# Substitutions in an antibody Fv modelled against a TfoX domain

The target is a TfoX N-terminal domain-containing protein from Rhodobacterales.

Target sequence: MRTQADIRAILERLAEAEPDLTVKGKKTPYLAVNGNMFAFIDPEAALCLRFAEADRAALAAQFGVGPVMQYGAVMRGYVALPSAVISDDARLTELFARCVDRARALKPKPTER

Starting Fv, with each chain numbered sequentially: VH: QVQLQESGPGLVAPSQSLSITCTVSGFSLDDDDVNWVRQPPGKGLEWLGMIFFWGEIAYNSALKSRLSISKDNSKSQVFLKMNSLHTDDTARYYCARSELIRMDYWGQGTTLTVSS VL: DIVLTQSPASLSASVGETVTITCRASGNVGNNFAWYQQKQGKSPQLLVYSVSKLADGVPSRFSGSGSGTQYSLKINSLQPEDFGSYYCQHASANSNTFGGGTKLEIK

Folding the sequences together gives this model.
Amino acid sequence: MRTQADIRAILERLAEAEPDLTVKGKKTPYLAVNGNMFAFIDPEAALCLRFAEADRAALAAQFGVGPVMQYGAVMRGYVALPSAVISDDARLTELFARCVDRARALKPKPTER
Amino acid sequence: QVQLQESGPGLVAPSQSLSITCTVSGFSLDDDDVNWVRQPPGKGLEWLGMIFFWGEIAYNSALKSRLSISKDNSKSQVFLKMNSLHTDDTARYYCARSELIRMDYWGQGTTLTVSS
Amino acid sequence: DIVLTQSPASLSASVGETVTITCRASGNVGNNFAWYQQKQGKSPQLLVYSVSKLADGVPSRFSGSGSGTQYSLKINSLQPEDFGSYYCQHASANSNTFGGGTKLEIK
């Protein structure tokens, strides 16, 4: 059974392979690019990644998972990765790259002073 | 110990812009969200907007065209800017931390008077 | 956008009485519902969250309830320090708003 710290280490390794990504937060470890969050680890140690809606729906169906819920609402675009996917390095790396590519294509959100 | 402190100009003329700073301590802006709420004299609370710990911003839709929220995590500061001020914008302005959307810690607020 | 209609707008009651303040939502808000107390001249303070959970330090004479579109705050055995204003709030990732407030005056 993986802990939040175990999943954080995995997310840090994935982020290290990408330019300018640093895992932030202690309560909710996350990745964002240009103010758009695309990955986080929930309190139950689930790694949640954000995709375009068609991809989200296909992946959720493939994994047999329901919607990701946070802040009292459905987290649009997110899929919680099952343990089998976390253990499959090639599959995990491919999914992470897809969510990063989507996130980098989004319009920047204001985060400046 | 969680604390929030607002600081602002106090008095501003109509049509000018407001800038208020919220300085926080006892928590990280990478972990908790910060909200802006105002209260006109003798009236109720109005939510203005918030900045999530990851940097996304949500605004009150009625005021969105005039509002800008930002933060500087390294300085532990959150900023509210409001353009095109009216006398109706006279209010006490609060910043408040939220955890899972609920506002559990509030600053003392700072009063803005918009007057000619 | 969700609109919260809070009633009554004002209420007078004696120490020791039980009072109930209500809040109606224009749509289903589920568990994304809180109550705040604001004493005169002070900042608001979180009282109840997730419909019925008391914030730290809040006396057990306060209780929240409701579901769907109908929510209530009940104060049993009203005390002099309960004087002030009360606000309901709905907050989710997509919506954040306060009710109009209820001013509670103690006789």

All structures and binding changes here are computed from predicted interfaces rather than measured.

## L:A93->I

Versus the starting template, L:A93->I is predicted to bind better. (H: and L: mark the binder's heavy and light chains; target residues have no prefix.) In CDR-L3, L:A93 makes a backbone-to-backbone hydrogen bond with Y71. Isoleucine keeps this bond and adds side-chain contact with Y71 and M75, so the gain probably comes from burying more nonpolar surface. This mutant becomes the template.

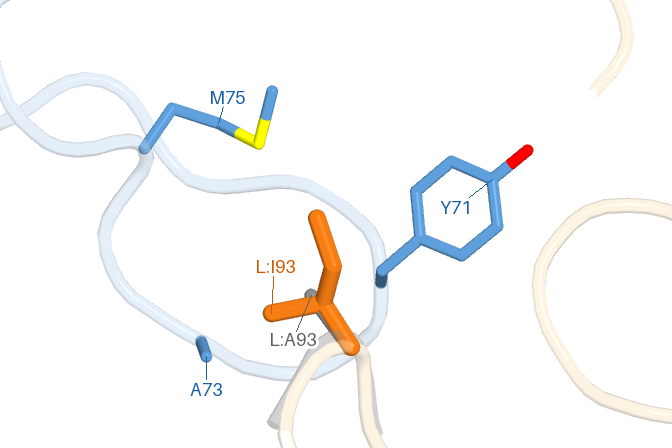
L:A93->I near Y71, A73 and M75, with the old side chain gray, the new one orange and target residues blue. Dashes in these pictures mark polar contacts in a single prediction; the text counts only contacts that most of the models share.

## H:D31->Q

With H:D31->Q, predicted binding goes down sharply. In CDR-H1, H:D31 lies against K26 and K27 and hydrogen-bonds to their backbone. The glutamine mutant cannot be placed reliably, so its contacts are unknown. A short, charged side chain may suit this lysine-rich loop better than a longer, neutral one. Aspartate stays.

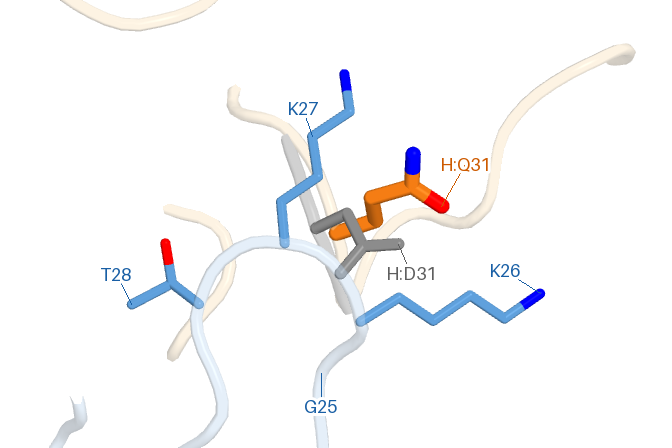
H:D31->Q beside G25, K26, K27 and T28.

## L:S92->L

Variant L:S92->L behaves in the model as a compromised binder. L:S92, in CDR-L3, only grazes Y71. Leucine rests against G72, but neighbouring L:I93 loses its backbone hydrogen bond to Y71, which likely costs more than the new contact returns. The template is unchanged.

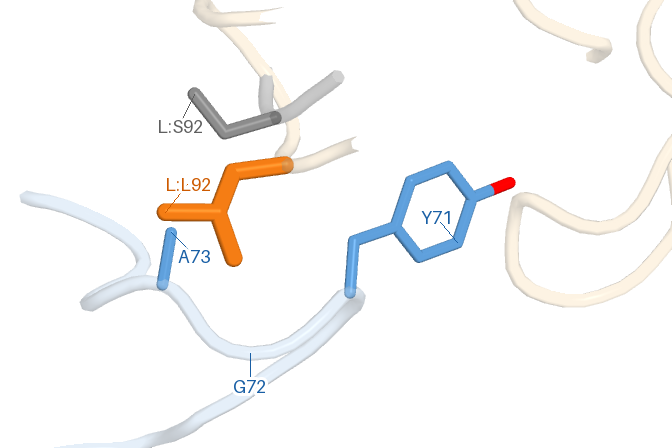
L:S92->L beside Y71, G72 and A73.

## H:D33->F and L:S92->N

Versus the template, H:D33->F with L:S92->N is predicted to bind better. In CDR-H1, H:D33 touches and hydrogen-bonds to Y71; phenylalanine gives up the bond and offers an aromatic surface instead. L:N92 reaches G72 and A73 without the backbone bond loss seen with leucine. Meanwhile, H:F52 and H:I101 lose contact with Y71. Neither substitution can take the credit alone, and both enter the template.

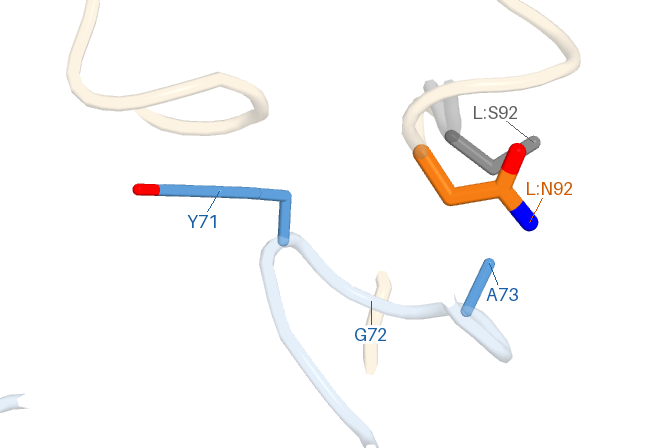
L:S92->N beside Y71, G72 and A73.

## H:D32->Y

For H:D32->Y, computed binding goes down. H:D32, in CDR-H1, forms a salt bridge with K27. Tyrosine lies against the lysine but cannot pair with its charge, and L:N92 loses contact with A73. An unfavorable approach between H:R97 and K27, both positive, also disappears, but apparently this does not compensate. Aspartate is retained.

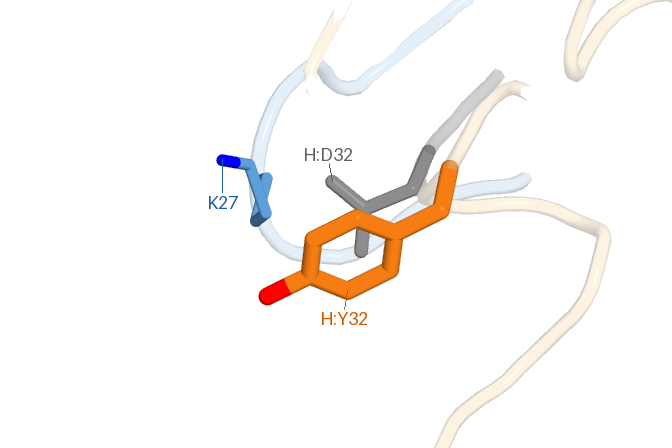
H:D32->Y beside K27.

## H:F33->E

Variant H:F33->E is modelled as a weaker binder. Glutamate touches Y71, as phenylalanine does, and adds a hydrogen bond, while H:I101 regains its contact there. However, H:E56 no longer nestles against K109, nor L:N92 against G72. Y71 seems to favor an aromatic neighbour over an acid here, even one that hydrogen-bonds. Phenylalanine stays.

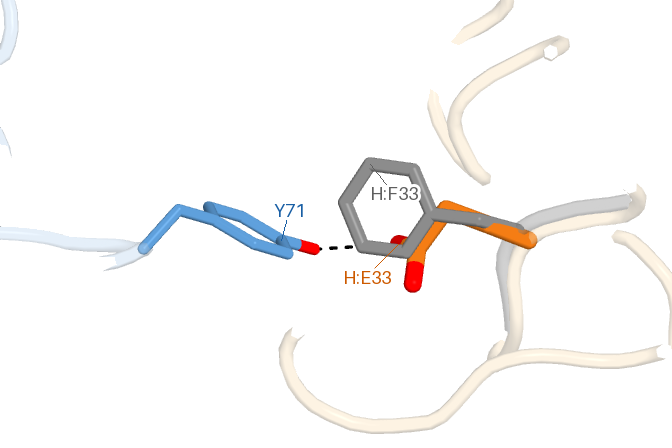
H:F33->E beside Y71.

## H:W54->F

Versus the template, H:W54->F is predicted to bind far worse. In CDR-H2, H:W54 spans Y30, M37 and Y71. Phenylalanine keeps Y30 and M37 but misses Y71, and contacts of H:E56 with K109 and framework H:S70 with E112 also loosen. The larger indole ring is probably needed to bridge the strand surface and the Y71 loop. Tryptophan stays.

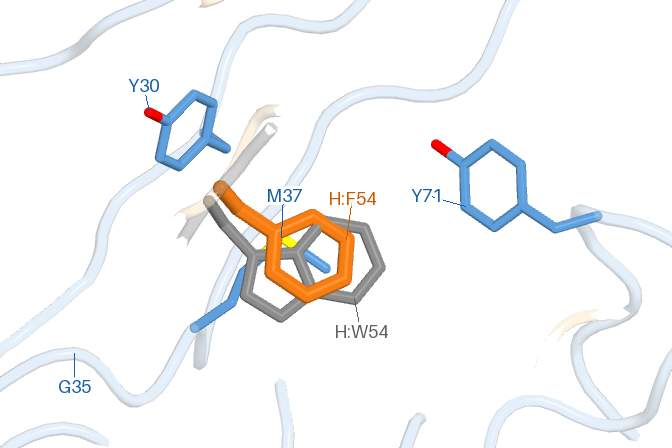
H:W54->F among Y30, G35, M37 and Y71.

## H:S98->A

With H:S98->A, predicted binding stays about level. Neither side chain makes lasting contact with the target from this CDR-H3 position, so the hydroxyl appears to matter little. The template keeps serine.

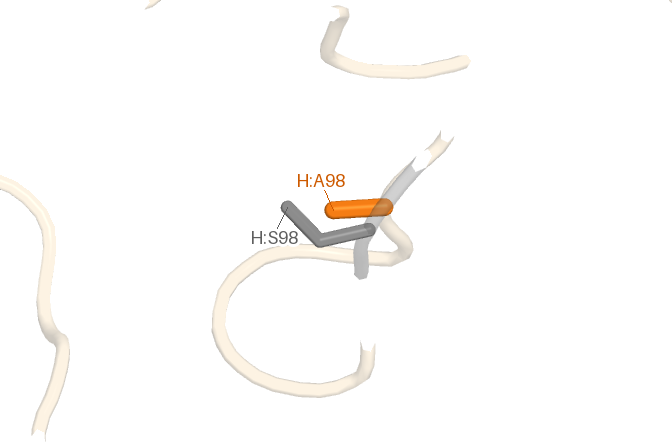
H:S98->A, with no target residue near enough to draw.

## H:L100->N

Variant H:L100->N behaves in the model as an improved binder. H:L100, in CDR-H3, presses against Y71, whereas asparagine only brushes it. Next door, H:I101 regains contact with Y71. Removing leucine may let its neighbour settle against the ring, although the contacts do not fully explain the gain. This mutant becomes the template.

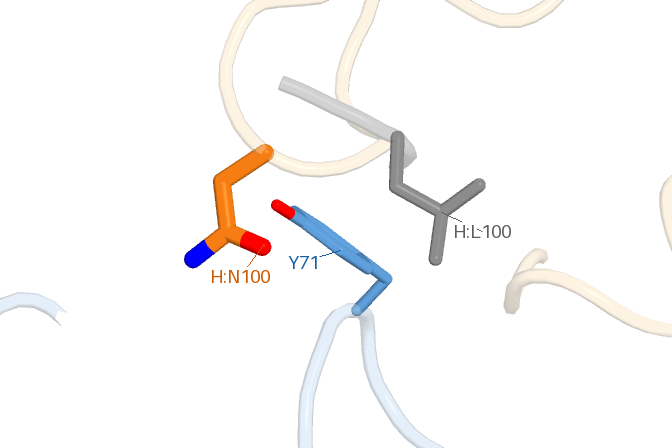
H:L100->N beside Y71, with the old binder laid onto the new pose.

## H:D32->G

Versus the template, H:D32->G is predicted to bind worse. Glycine loses the K27 salt bridge and makes no lasting target contact, while L:N92 loses a hydrogen bond to the G72 backbone. Since both bulky tyrosine and tiny glycine fall short, the missing charge is the likeliest common cause. Aspartate stays.

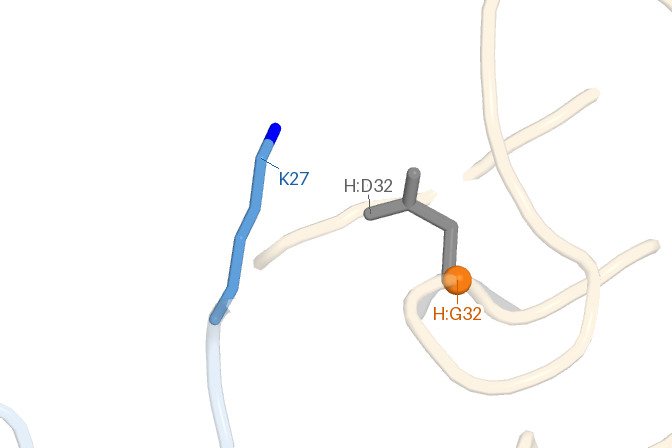
H:D32->G beside K27.

## L:N94->D

For L:N94->D, computed binding hardly moves. L:N94, in CDR-L3, skims A73. Aspartate also skims R76 but forms no salt bridge, and L:I93 picks up contact with A73. An opposite charge nearby seems to offer little without close pairing. The template keeps asparagine.

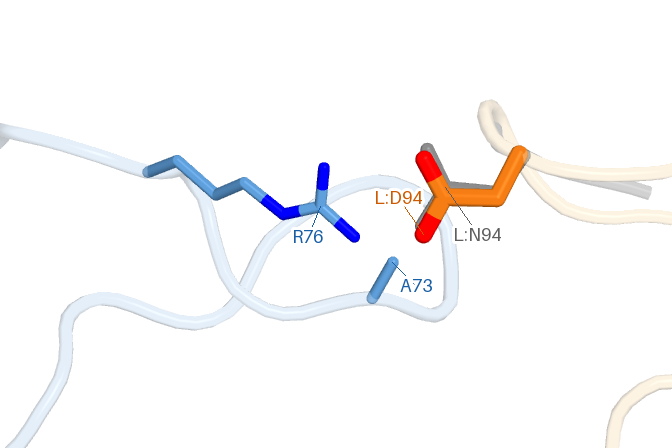
L:N94->D near A73 and R76.

## H:W54->M and H:G55->T

The variant combining H:W54->M and H:G55->T is modelled as a severely compromised binder. In CDR-H2, methionine touches T28 and Y30, abandoning tryptophan's contacts with M37 and Y71. H:G55 only grazes P110 and T111, whereas threonine meets G35 and hydrogen-bonds through its backbone to K109.

The surroundings shift too. H:F53 trades its contact and backbone hydrogen bond with Y30 for contact with M37 and Q70, H:D30 moves against Y30, and L:N32 loses its hydrogen bond to G72. The result fits a need for tryptophan, but threonine's share cannot be separated. Neither substitution is kept.

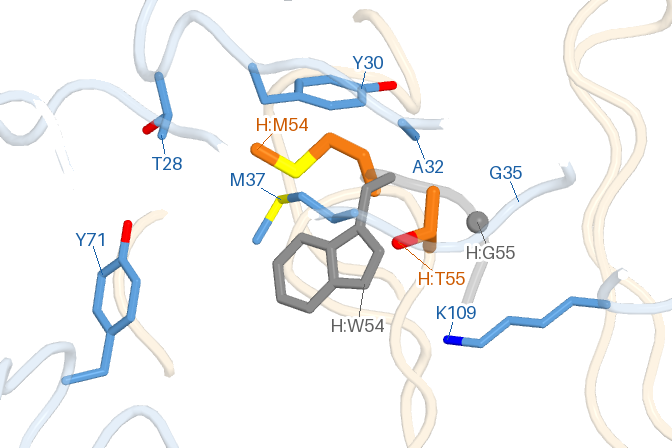
H:W54->M and H:G55->T among T28, Y30, A32, G35, M37, Y71 and K109.

## H:I101->N

Versus the template, H:I101->N is predicted to bind about equally well. Like isoleucine, asparagine at this CDR-H3 position lies against Y71, and it adds a hydrogen bond to the Y71 backbone. Contact with A73 passes from L:N92 to L:I93. The new bond may merely offset the cost of burying a polar group. Isoleucine stays.

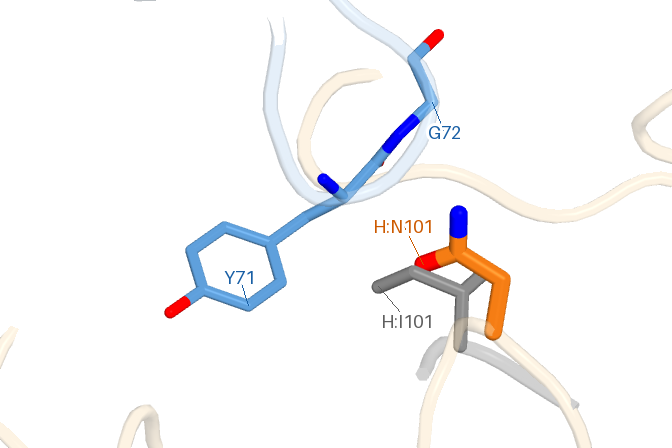
H:I101->N beside Y71 and G72.

## H:N100->D

With H:N100->D, predicted binding stays put. Asparagine brushes Y71, and aspartate brushes both Y71 and G72. The two are similar in size and lightly engaged, suggesting that a small polar residue suffices, charged or not. Asparagine is retained.

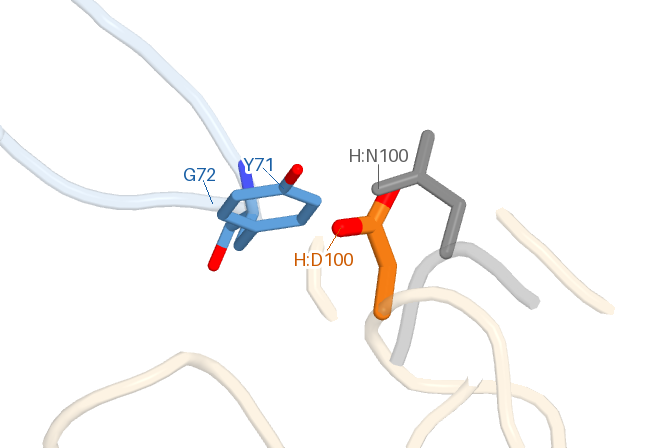
H:N100->D near Y71 and G72.

## H:E56->G

Variant H:E56->G behaves in the model as roughly equivalent to the template. Glycine removes a CDR-H2 salt bridge with K109 and only just reaches G35, while L:N92 loses its hydrogen bond to G72. The contacts do not explain why these losses cost so little. Glutamate stays.

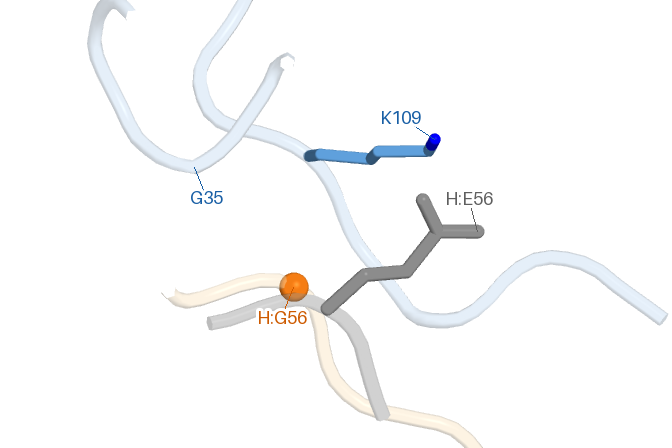
H:E56->G near G35 and K109.

## The resulting design

The best design carries L:A93->I, H:D33->F, L:S92->N and H:L100->N. It is predicted to bind far better than the starting Fv, with a confidently modelled interface.

Final sequence: VH: QVQLQESGPGLVAPSQSLSITCTVSGFSLDDDFVNWVRQPPGKGLEWLGMIFFWGEIAYNSALKSRLSISKDNSKSQVFLKMNSLHTDDTARYYCARSENIRMDYWGQGTTLTVSS VL: DIVLTQSPASLSASVGETVTITCRASGNVGNNFAWYQQKQGKSPQLLVYSVSKLADGVPSRFSGSGSGTQYSLKINSLQPEDFGSYYCQHANINSNTFGGGTKLEIK

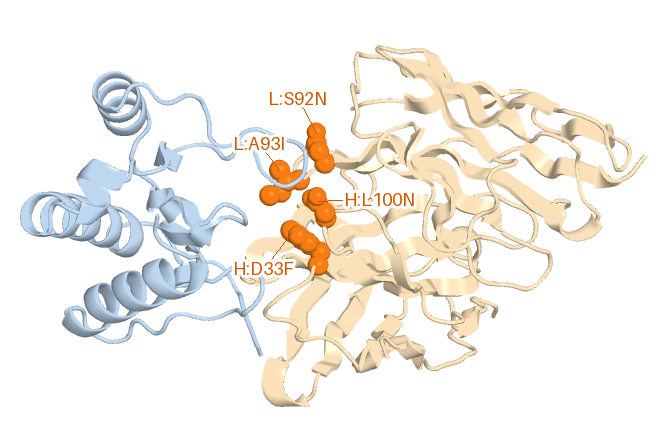
The final complex, with the target pale blue, the binder pale orange and side chains that differ from the start as orange spheres.

## What this target wants from a binder

The predictions favor aromatic and aliphatic side chains around Y71, supplied by H:F33, H:F53, H:W54, H:I101 and L:I93. Tryptophan at H:54 appears especially important, reaching Y30 and M37 as well. Backbone hydrogen bonds link H:F53 to Y30 and L:I93 to Y71, while L:N32 and L:N92 bond to the G72 backbone, though the separate benefit of L:N92 is untested. At H:100, a small polar residue is preferred to leucine.

At the K26 and K27 loop, the predictions favor aspartate at H:31 for backbone hydrogen bonds and at H:32 for a salt bridge, alongside the one from H:E99. Charge seems less important at H:56 and L:94, and H:98 and H:101 tolerate the substitutions tried.

The predictions argue against shrinking H:W54, replacing H:D31 or H:D32 with neutral residues, and placing glutamate at H:33 or leucine at L:92.